Client: The target is protein FAM136A from Brassicaceae: MDETAEEKMVRERIRKKVNEVSSVSQSLLSPIQDHINFTLQKAYFKCAYECFDRTRTHAEISRCAESCSVPITNSQNHFDNEMSVFQERLNRSLVVCQDKFESAKLKKTRNEAVNDLEHCVNQTVDEAVKTLPNLATRMKKALSITD

The starting binder is a nanobody: QVQLVESGGGPVEAGGSLRLSCAASGRTSRFKALAWFRQAPGKEREFLSVLSWRDGSTSIADSVKGRFTMSRDPAKITVYLQMNGLKPEDTAVYYCAAAKLYLRLLAEDEGSYDDWGQGTQVTVSS

This is the structural model for those sequences.
């Protein structure tokens, strides 16, 4: 109950700034997820379809179909791993901003400390967002996605 | 996407205790915090507690401090809300929520949470 109207507005700006990461990530990474969900999924079904051969036992067909899923599984795991590294790095940087904010509250007014937090978060988010185009390019290359 | 399922709600007498559970599944490596909220009939959703998944640290809302405690089981990817000394005003639907990014200043804002459970009803009779 000791938050001023000004502090509430700064908190909302910080909220919007943090949400920007999700918007930019989705815009840049949706082609990669689409490739996995459509192109690789289609390839999996074609591969699995060819596993059905009258010369194979049921067990052989099952093992064949399982091996067909390897490319899509590996691609999804690679995508997930890259996103996890990005999110962990961003979260660690935000923890630094939070630690600076706690320290600033001991030395400054609450309004000054909150404004410093906003600057730290803005800088952190802007740097993270700048890395997303290169991240998308690296993933497209790793998944052999051509534009 | 993280799937969250709350359980452990139900009727309880005033002064009693309940332990709520929230089990997470799906892409659980993606969240950095889990929180409990509640919503009483006709009221806005109220923040109760948050747990940072990085180090297990918790923060509890002043309104329930001393009565409610949040904890986790990392092996089951589950968080708990231990509720003691329950009062009729604690009657509400209790929600679990997960956030992909954790900043303590924003932890009490329901907009910080990306995934929500369906909720579990707690009803405290006098």
């Amino acid at each position: 109950m000791d938050e001023t109207a000004e502090e509430k507005m700064v908190r909302e700006r910080i909220r919007k700034k943090v949400n920007e990461v999700s918007s930019v990530s989705q815009s840049l990474l949706s082609p990669i997820q689409d490739h996995i969900n459509f192109t690789l999924q289609k390839a999996y079904f074609k591969c699995a379809y060819e596993c059905f051969d009258r010369t194979r036992t049921h067990a052989e067909i099952s093992r064949c179909a399982e091996s067909c899923s390897v490319p899509i599984t590996n691609s999804q795991n690679h995508f997930d791993n890259e996103m996890s590294v990005f999110q962990e790095r961003l979260n660690r940087s935000l923890v630094v901003c939070q630690d600076k904010f706690e320290s600033a509250k001991l030395k400054k007014t609450r309004n000054e400390a909150v404004n410093d937090l906003e600057h730290c978060v803005n800088q952190t988010v802007d740097e993270a967002v700048k890395t997303l185009p290169n991240l998308a390019t690296r993933m497209k290359k790793a998944l052999s996605i051509t534009d | 996407q993280v799937q969250l399922v709350e359980s452990g709600g139900g009727p309880v007498e005033a002064g009693g205790s309940l332990r709520l559970s929230c089990a997470a599944s799906g892409r659980t490596s993606r969240f950095k915090a889990l929180a409990w909220f509640r919503q009483a009939p006709g009221k806005e959703r109220e923040f109760l507690s948050v747990l940072s998944w990085r180090d297990g640290s918790t923060s509890i809302a002043d309104s329930v401090k001393g009565r409610f405690t949040m904890s986790r089981d990392p092996a089951k990817i589950t968080v708990y809300l231990q509720m003691n000394g329950l009062k009729p005003e604690d009657t509400a639907v209790y929600y679990c929520a997960a956030a992909k990014l954790y900043l303590r200043l924003l932890a009490e804002d329901e907009g910080s949470y990306d995934d929500w459970g369906q909720g579990t009803q707690v009803t405290v009779s006098s």

How does it sit?

Consultant: Every structure and outcome here is computed rather than measured. Numbering runs sequentially along each chain, not by an antibody scheme. The binder lies against target helices, with CDR3 leucines 101, 103, 105 and 106 touching residues that include I14, L90, Q98 and L117. In CDR1, R27 and R30 form salt bridges with target D80, while K32 joins CDR2's R54 in pairing with target E88.

Client: Binder K32 also rests against target N91. True or false: K32->Y would favor binding.

Consultant: True, as predicted, and this variant becomes the parent sequence. The tyrosine lies against target Q87, E88 and N91 and hydrogen-bonds to E88. Binder L101 and G111 also gain contacts with target V21 and N19, respectively, so the benefit may partly reflect how CDR3 settles.

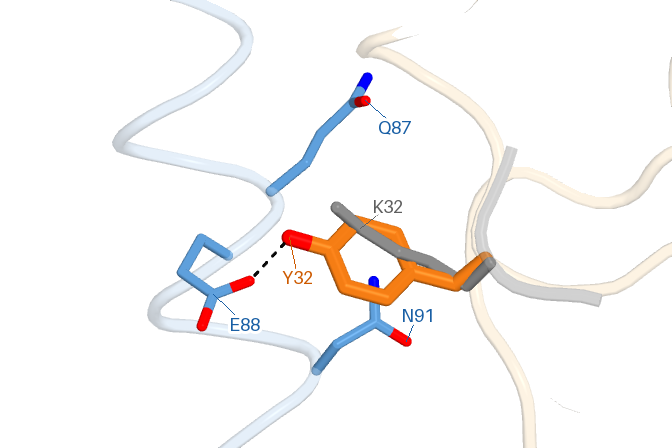
K32->Y, with the old side chain gray, the new one orange, and target Q87, E88 and N91 blue. The close-ups each come from a single predicted structure, whose polar contacts are dashed; the text follows the consensus of the predictions, so the two can differ.

Client: Binder L103 touches target L94 and Q98. What does L103->W do to complex formation?

Consultant: It is predicted to be strongly disfavored, so the parent sequence stays. Tryptophan reaches additional target residues, I14, L117 and V121, but binder L101 leaves target V18 and V21, and binder K100 loses its backbone hydrogen bond to target N91. The bulky ring probably displaces the neighboring stretch of loop.

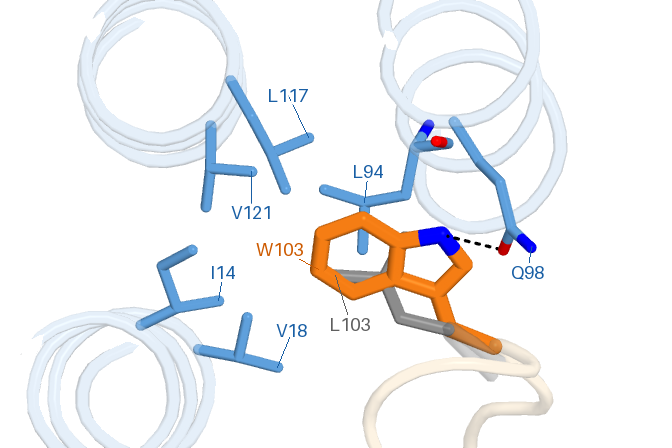
L103->W among target I14, L94, Q98, L117 and V121.

Client: In the parent sequence, R54 only grazes target V95. Tell me plainly whether R54->L helps or harms binding.

Consultant: Neither, really, in the predictions, so R54 stays. Leucine meets target N91, while the hydrogen bonds from binder Y32 and G111 disappear. These changes may offset each other.

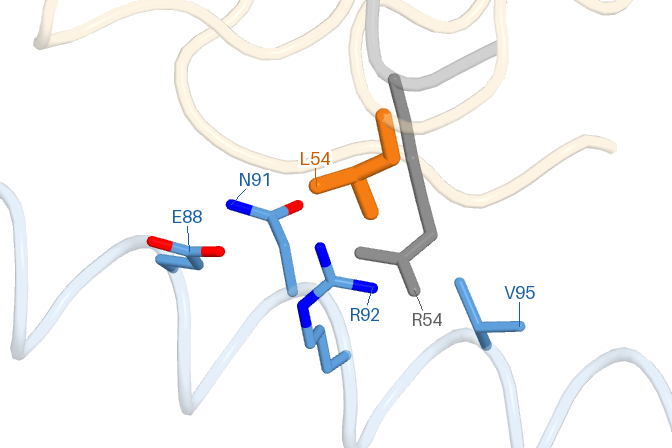
R54->L near target E88, N91, R92 and V95.

Client: CDR3's R104 brushes target Q98 and E102. If we introduce R104->K, should the binder improve?

Consultant: No, expect no meaningful change, and R104 stays. Lysine keeps the positive charge and only skims target Q98, so the interface probably sees little difference.

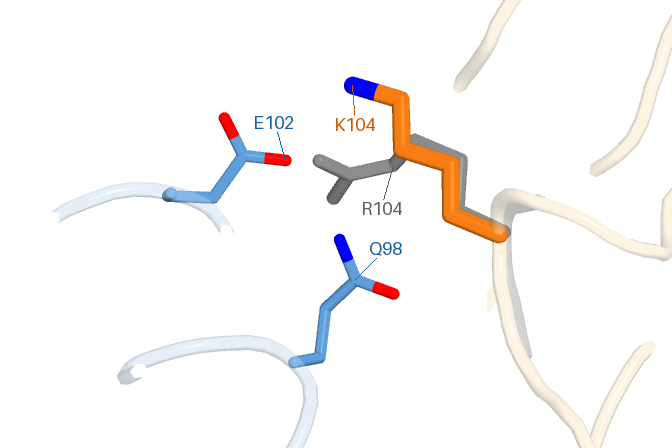
R104->K beside target Q98 and E102.

Client: Binder L106 nestles against target I14, R15 and V18. Suppose L106->S is present. Is this a poorer binder?

Consultant: Yes, it is predicted to be poorer, and leucine is kept. Of those contacts, serine retains only R15. It seems too small and polar to cover the hydrophobic I14 and V18.

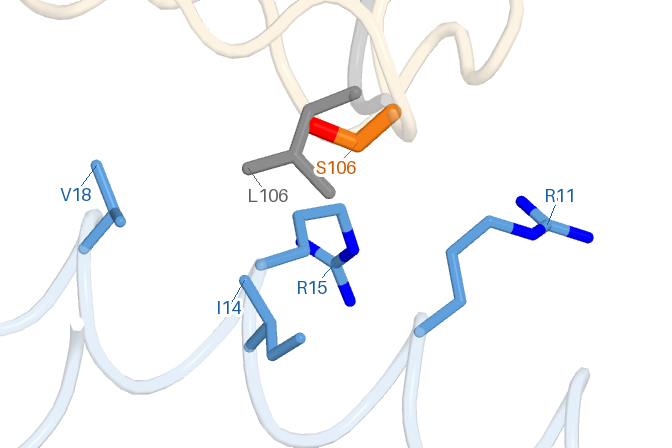
L106->S with target R11, I14, R15 and V18.

Client: Binder Y32 contacts target Q87, E88 and N91. Is Y32->N harmful or helpful to the complex?

Consultant: Roughly neutral, as modelled, so Y32 remains. Asparagine touches only N91, which suggests that the ring's wider contacts are dispensable. An uncharged residue may simply suit this spot better than lysine, though the contacts don't establish why.

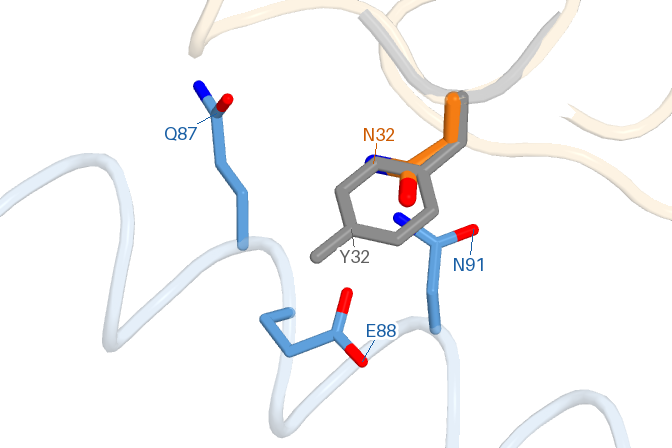
Y32->N beside target Q87, E88 and N91.

Client: Binder L101 sits among target V18, V21, L90 and L94. True or false: L101->I would favor binding over the parent sequence.

Consultant: False; predicted binding is essentially unaffected, and the swap is dropped. Isoleucine loses L94 but keeps the others, plausibly because it resembles leucine in size and hydrophobicity.

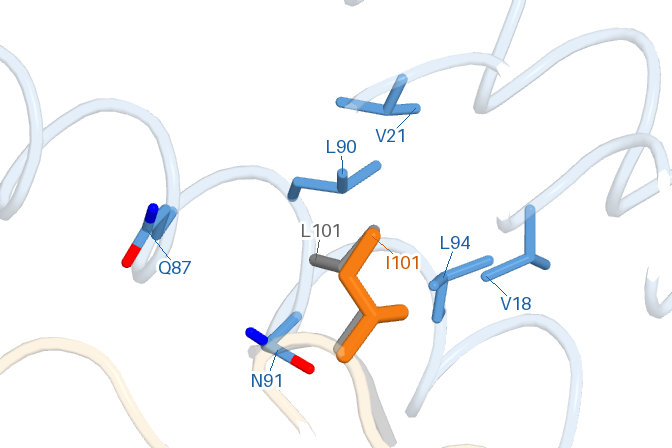
L101->I among target V18, V21, L90 and L94.

Client: For that same leucine, predict the effect of L101->F on complex formation.

Consultant: It is predicted to be favored, and the swap enters the parent sequence. Phenylalanine keeps target V18, V21 and L90 and trades L94 for Q87, although binder Y32 loses its hold on target E88. The larger, flat ring probably fills this mostly hydrophobic patch better.

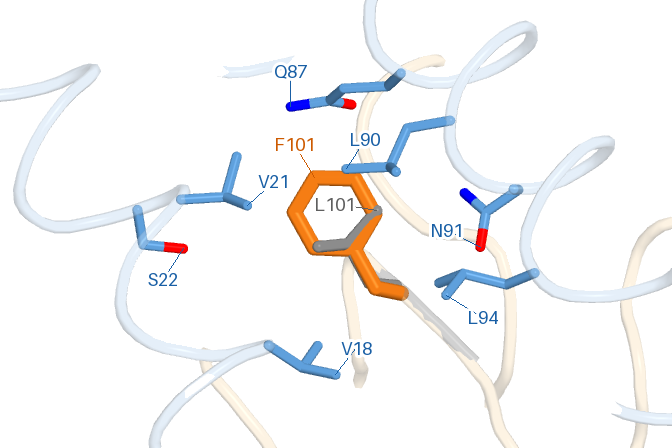
L101->F among target V18, V21, Q87, L90 and L94.

Client: Binder F101 now touches target V18, V21, Q87 and L90. Plainly, does F101->T help or harm?

Consultant: It harms predicted binding, so phenylalanine stays. Threonine touches just target V18 and L94. Binder K100 gains a backbone hydrogen bond to target Q87, but that apparently cannot replace the lost hydrophobic bulk.

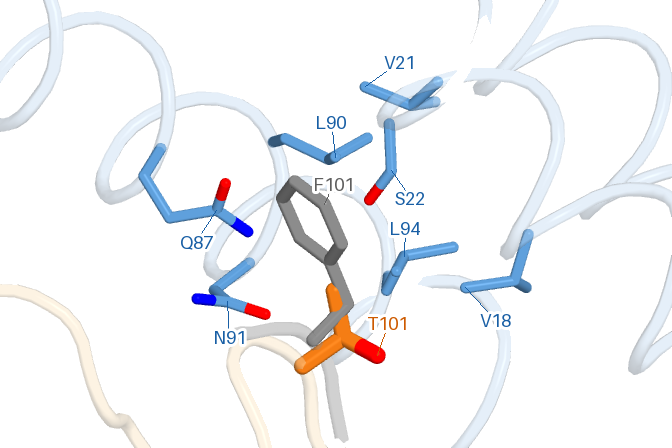
F101->T with target V18, V21, Q87, L90 and L94.

Client: Binder L105 leans on target R11 and L117. Should we expect improvement from L105->G?

Consultant: No, expect a decline; the parent sequence stands. Glycine makes a backbone hydrogen bond to target R11 but has no side chain to bury. Lost packing, and perhaps a floppier loop, would explain the cost.

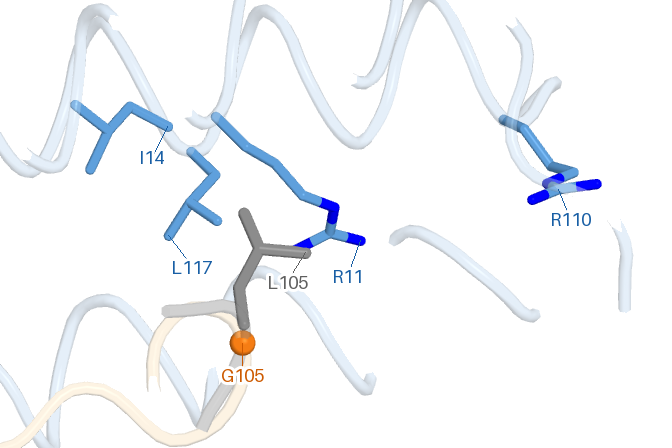
L105->G near target R11, I14 and L117.

Client: CDR3's S112 has only a glancing contact with target R15. With S112->T, would the binder be poorer?

Consultant: No, it is predicted to be about as good, and serine stays. Threonine hardly reaches R15 either, so its extra methyl group probably has little to do.

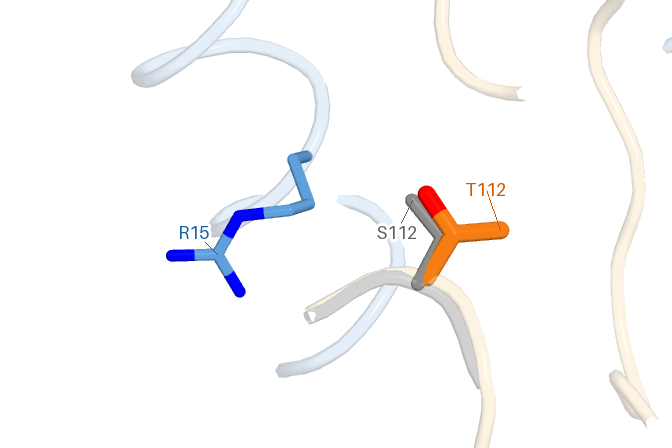
S112->T beside target R15.

Client: Take binder L105 again, against target R11 and L117. Is L105->Y harmful or helpful?

Consultant: Helpful, by prediction, and it joins the parent sequence. Tyrosine keeps those contacts and adds the target's I14, F101 and V114. It also hydrogen-bonds to target E7 and makes backbone hydrogen bonds with target R11 and Q98. A broad ring with a polar tip seems to suit this site, outweighing the lost contacts of binder F101 with target V18 and binder D109 with target R11.

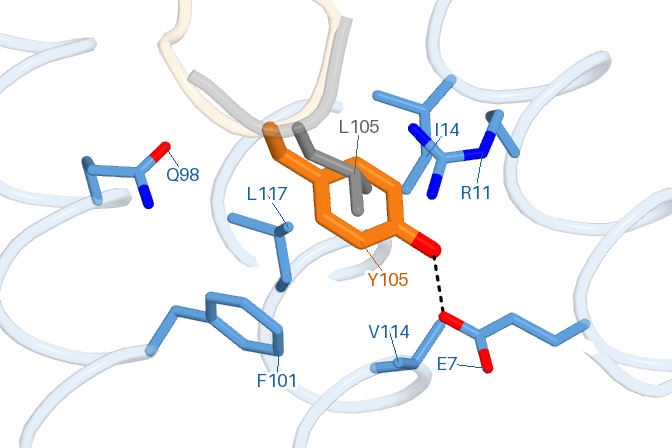
L105->Y among target E7, R11, I14, Q98, F101, V114 and L117.

Client: Binder R54 still just skims target V95. True or false: R54->S would favor binding.

Consultant: False; binding is expected to be about the same, so arginine remains. Serine makes no consistent target contact. With leucine also neutral, this position looks peripheral.

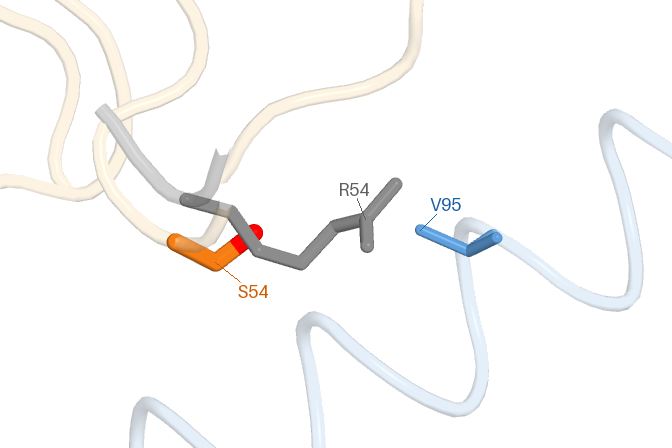
R54->S near target V95.

Client: Binder Y105 spans the site from target E7 to L117. What is the prediction for Y105->Q?

Consultant: Complex formation is predicted to be disfavored, and tyrosine is retained. Glutamine still touches the target's F101 and L117 but loses the hydrogen bonds and the remaining packing. Binder F101 and D109 recover their earlier contacts, yet a polar side chain without the ring appears insufficient.

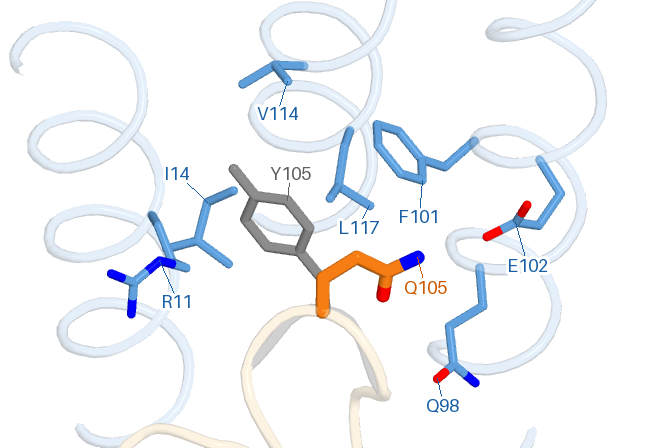
Y105->Q among target R11, I14, Q98, F101, V114 and L117.

Client: CDR1's R27 hydrogen-bonds to target Q33 and forms a salt bridge with target D80. Does R27->H help or harm?

Consultant: Neither, according to the predictions, and R27 stays. Histidine keeps only a faint contact with D80, while binder R104 gains a salt bridge to target E102. That may compensate, or the original bonds may contribute little.

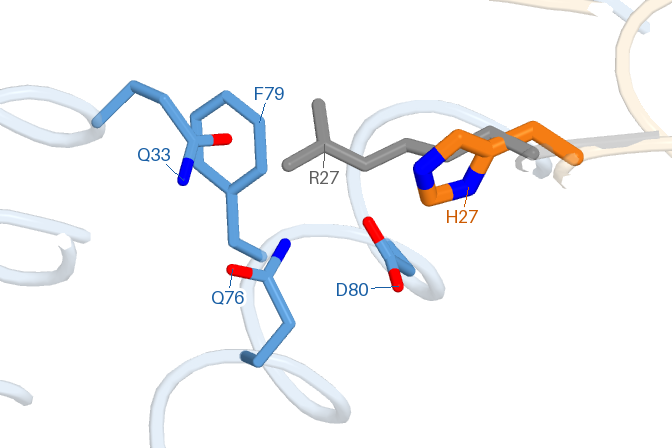
R27->H near target Q33, Q76, F79 and D80.

Client: CDR3's D109 forms a salt bridge with target R15 but lies near the like-charged target E12. If we introduce D109->W, should we expect improvement?

Consultant: No, a decline is expected, so aspartate stays. Tryptophan rests on target R11, the R15 bridge is gone, and binder Y105 loses its hydrogen bond to target E7. Those losses probably outweigh any relief from charge repulsion.

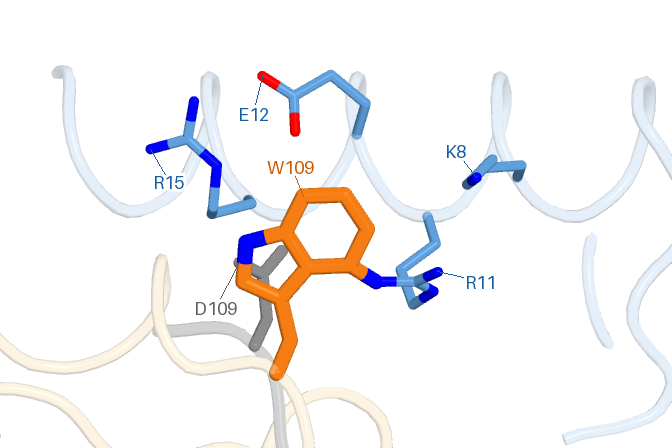
D109->W beside target K8, R11, E12 and R15.

Client: Binder R104 now lies against target Q98 and makes a backbone hydrogen bond to it. Suppose we have R104->L. Is the binder poorer?

Consultant: No, it is modelled as about equally good, and the swap is not kept. Leucine preserves both interactions, which suggests that the backbone matters more here than the charge.

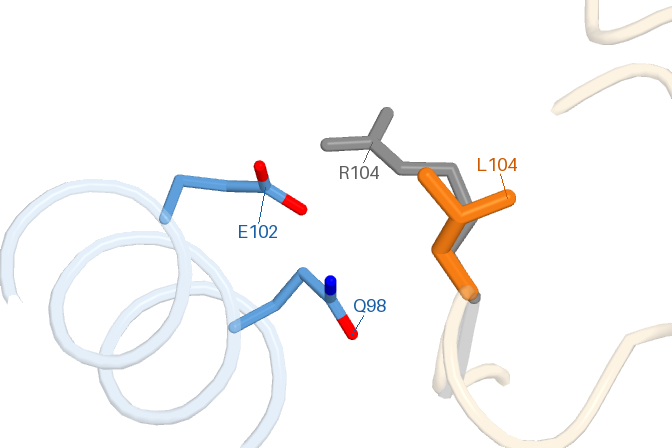
R104->L beside target Q98 and E102.

Client: Which design comes out best overall?

Consultant: The one carrying K32->Y/L101->F/L105->Y, which is predicted to bind far better than the start and has a confidently modelled interface: QVQLVESGGGPVEAGGSLRLSCAASGRTSRFYALAWFRQAPGKEREFLSVLSWRDGSTSIADSVKGRFTMSRDPAKITVYLQMNGLKPEDTAVYYCAAAKFYLRYLAEDEGSYDDWGQGTQVTVSS

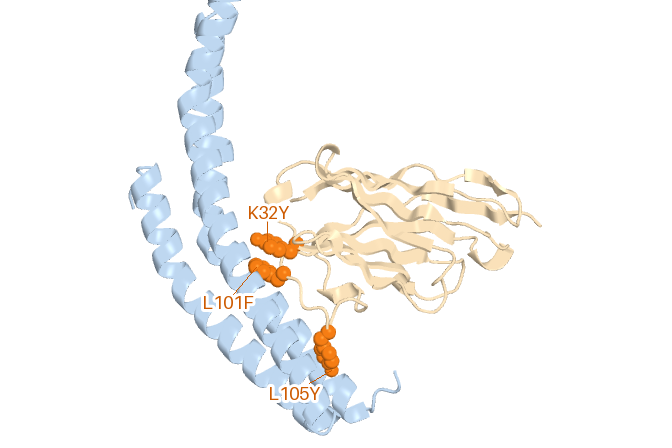
The whole final complex, with the target pale blue, the binder pale orange, and the side chains from K32->Y/L101->F/L105->Y as orange spheres.

Client: So what does this target want from a binder?

Consultant: The predictions favor an interface carried by CDR3, with hydrophobic side chains sized to each site. At binder 101, phenylalanine does best of those tried, against target V21, F86, Q87 and L90. At binder 105, tyrosine combines hydrophobic packing with a hydrogen bond to target E7. Leucine suits binder 103 and 106, and aspartate at 109 pairs with target R15. In CDR1, position 32 favors tyrosine, with asparagine about as good. Binder 27, 54, 104 and 112 tolerate the swaps tried but gain nothing.

The predictions argue against small or nonaromatic polar residues at binder 101, 105 and 106, and against tryptophan at 109 or, above all, 103. Extra bulk appears to pay only where it fits without costing the rest of the loop too much of its grip.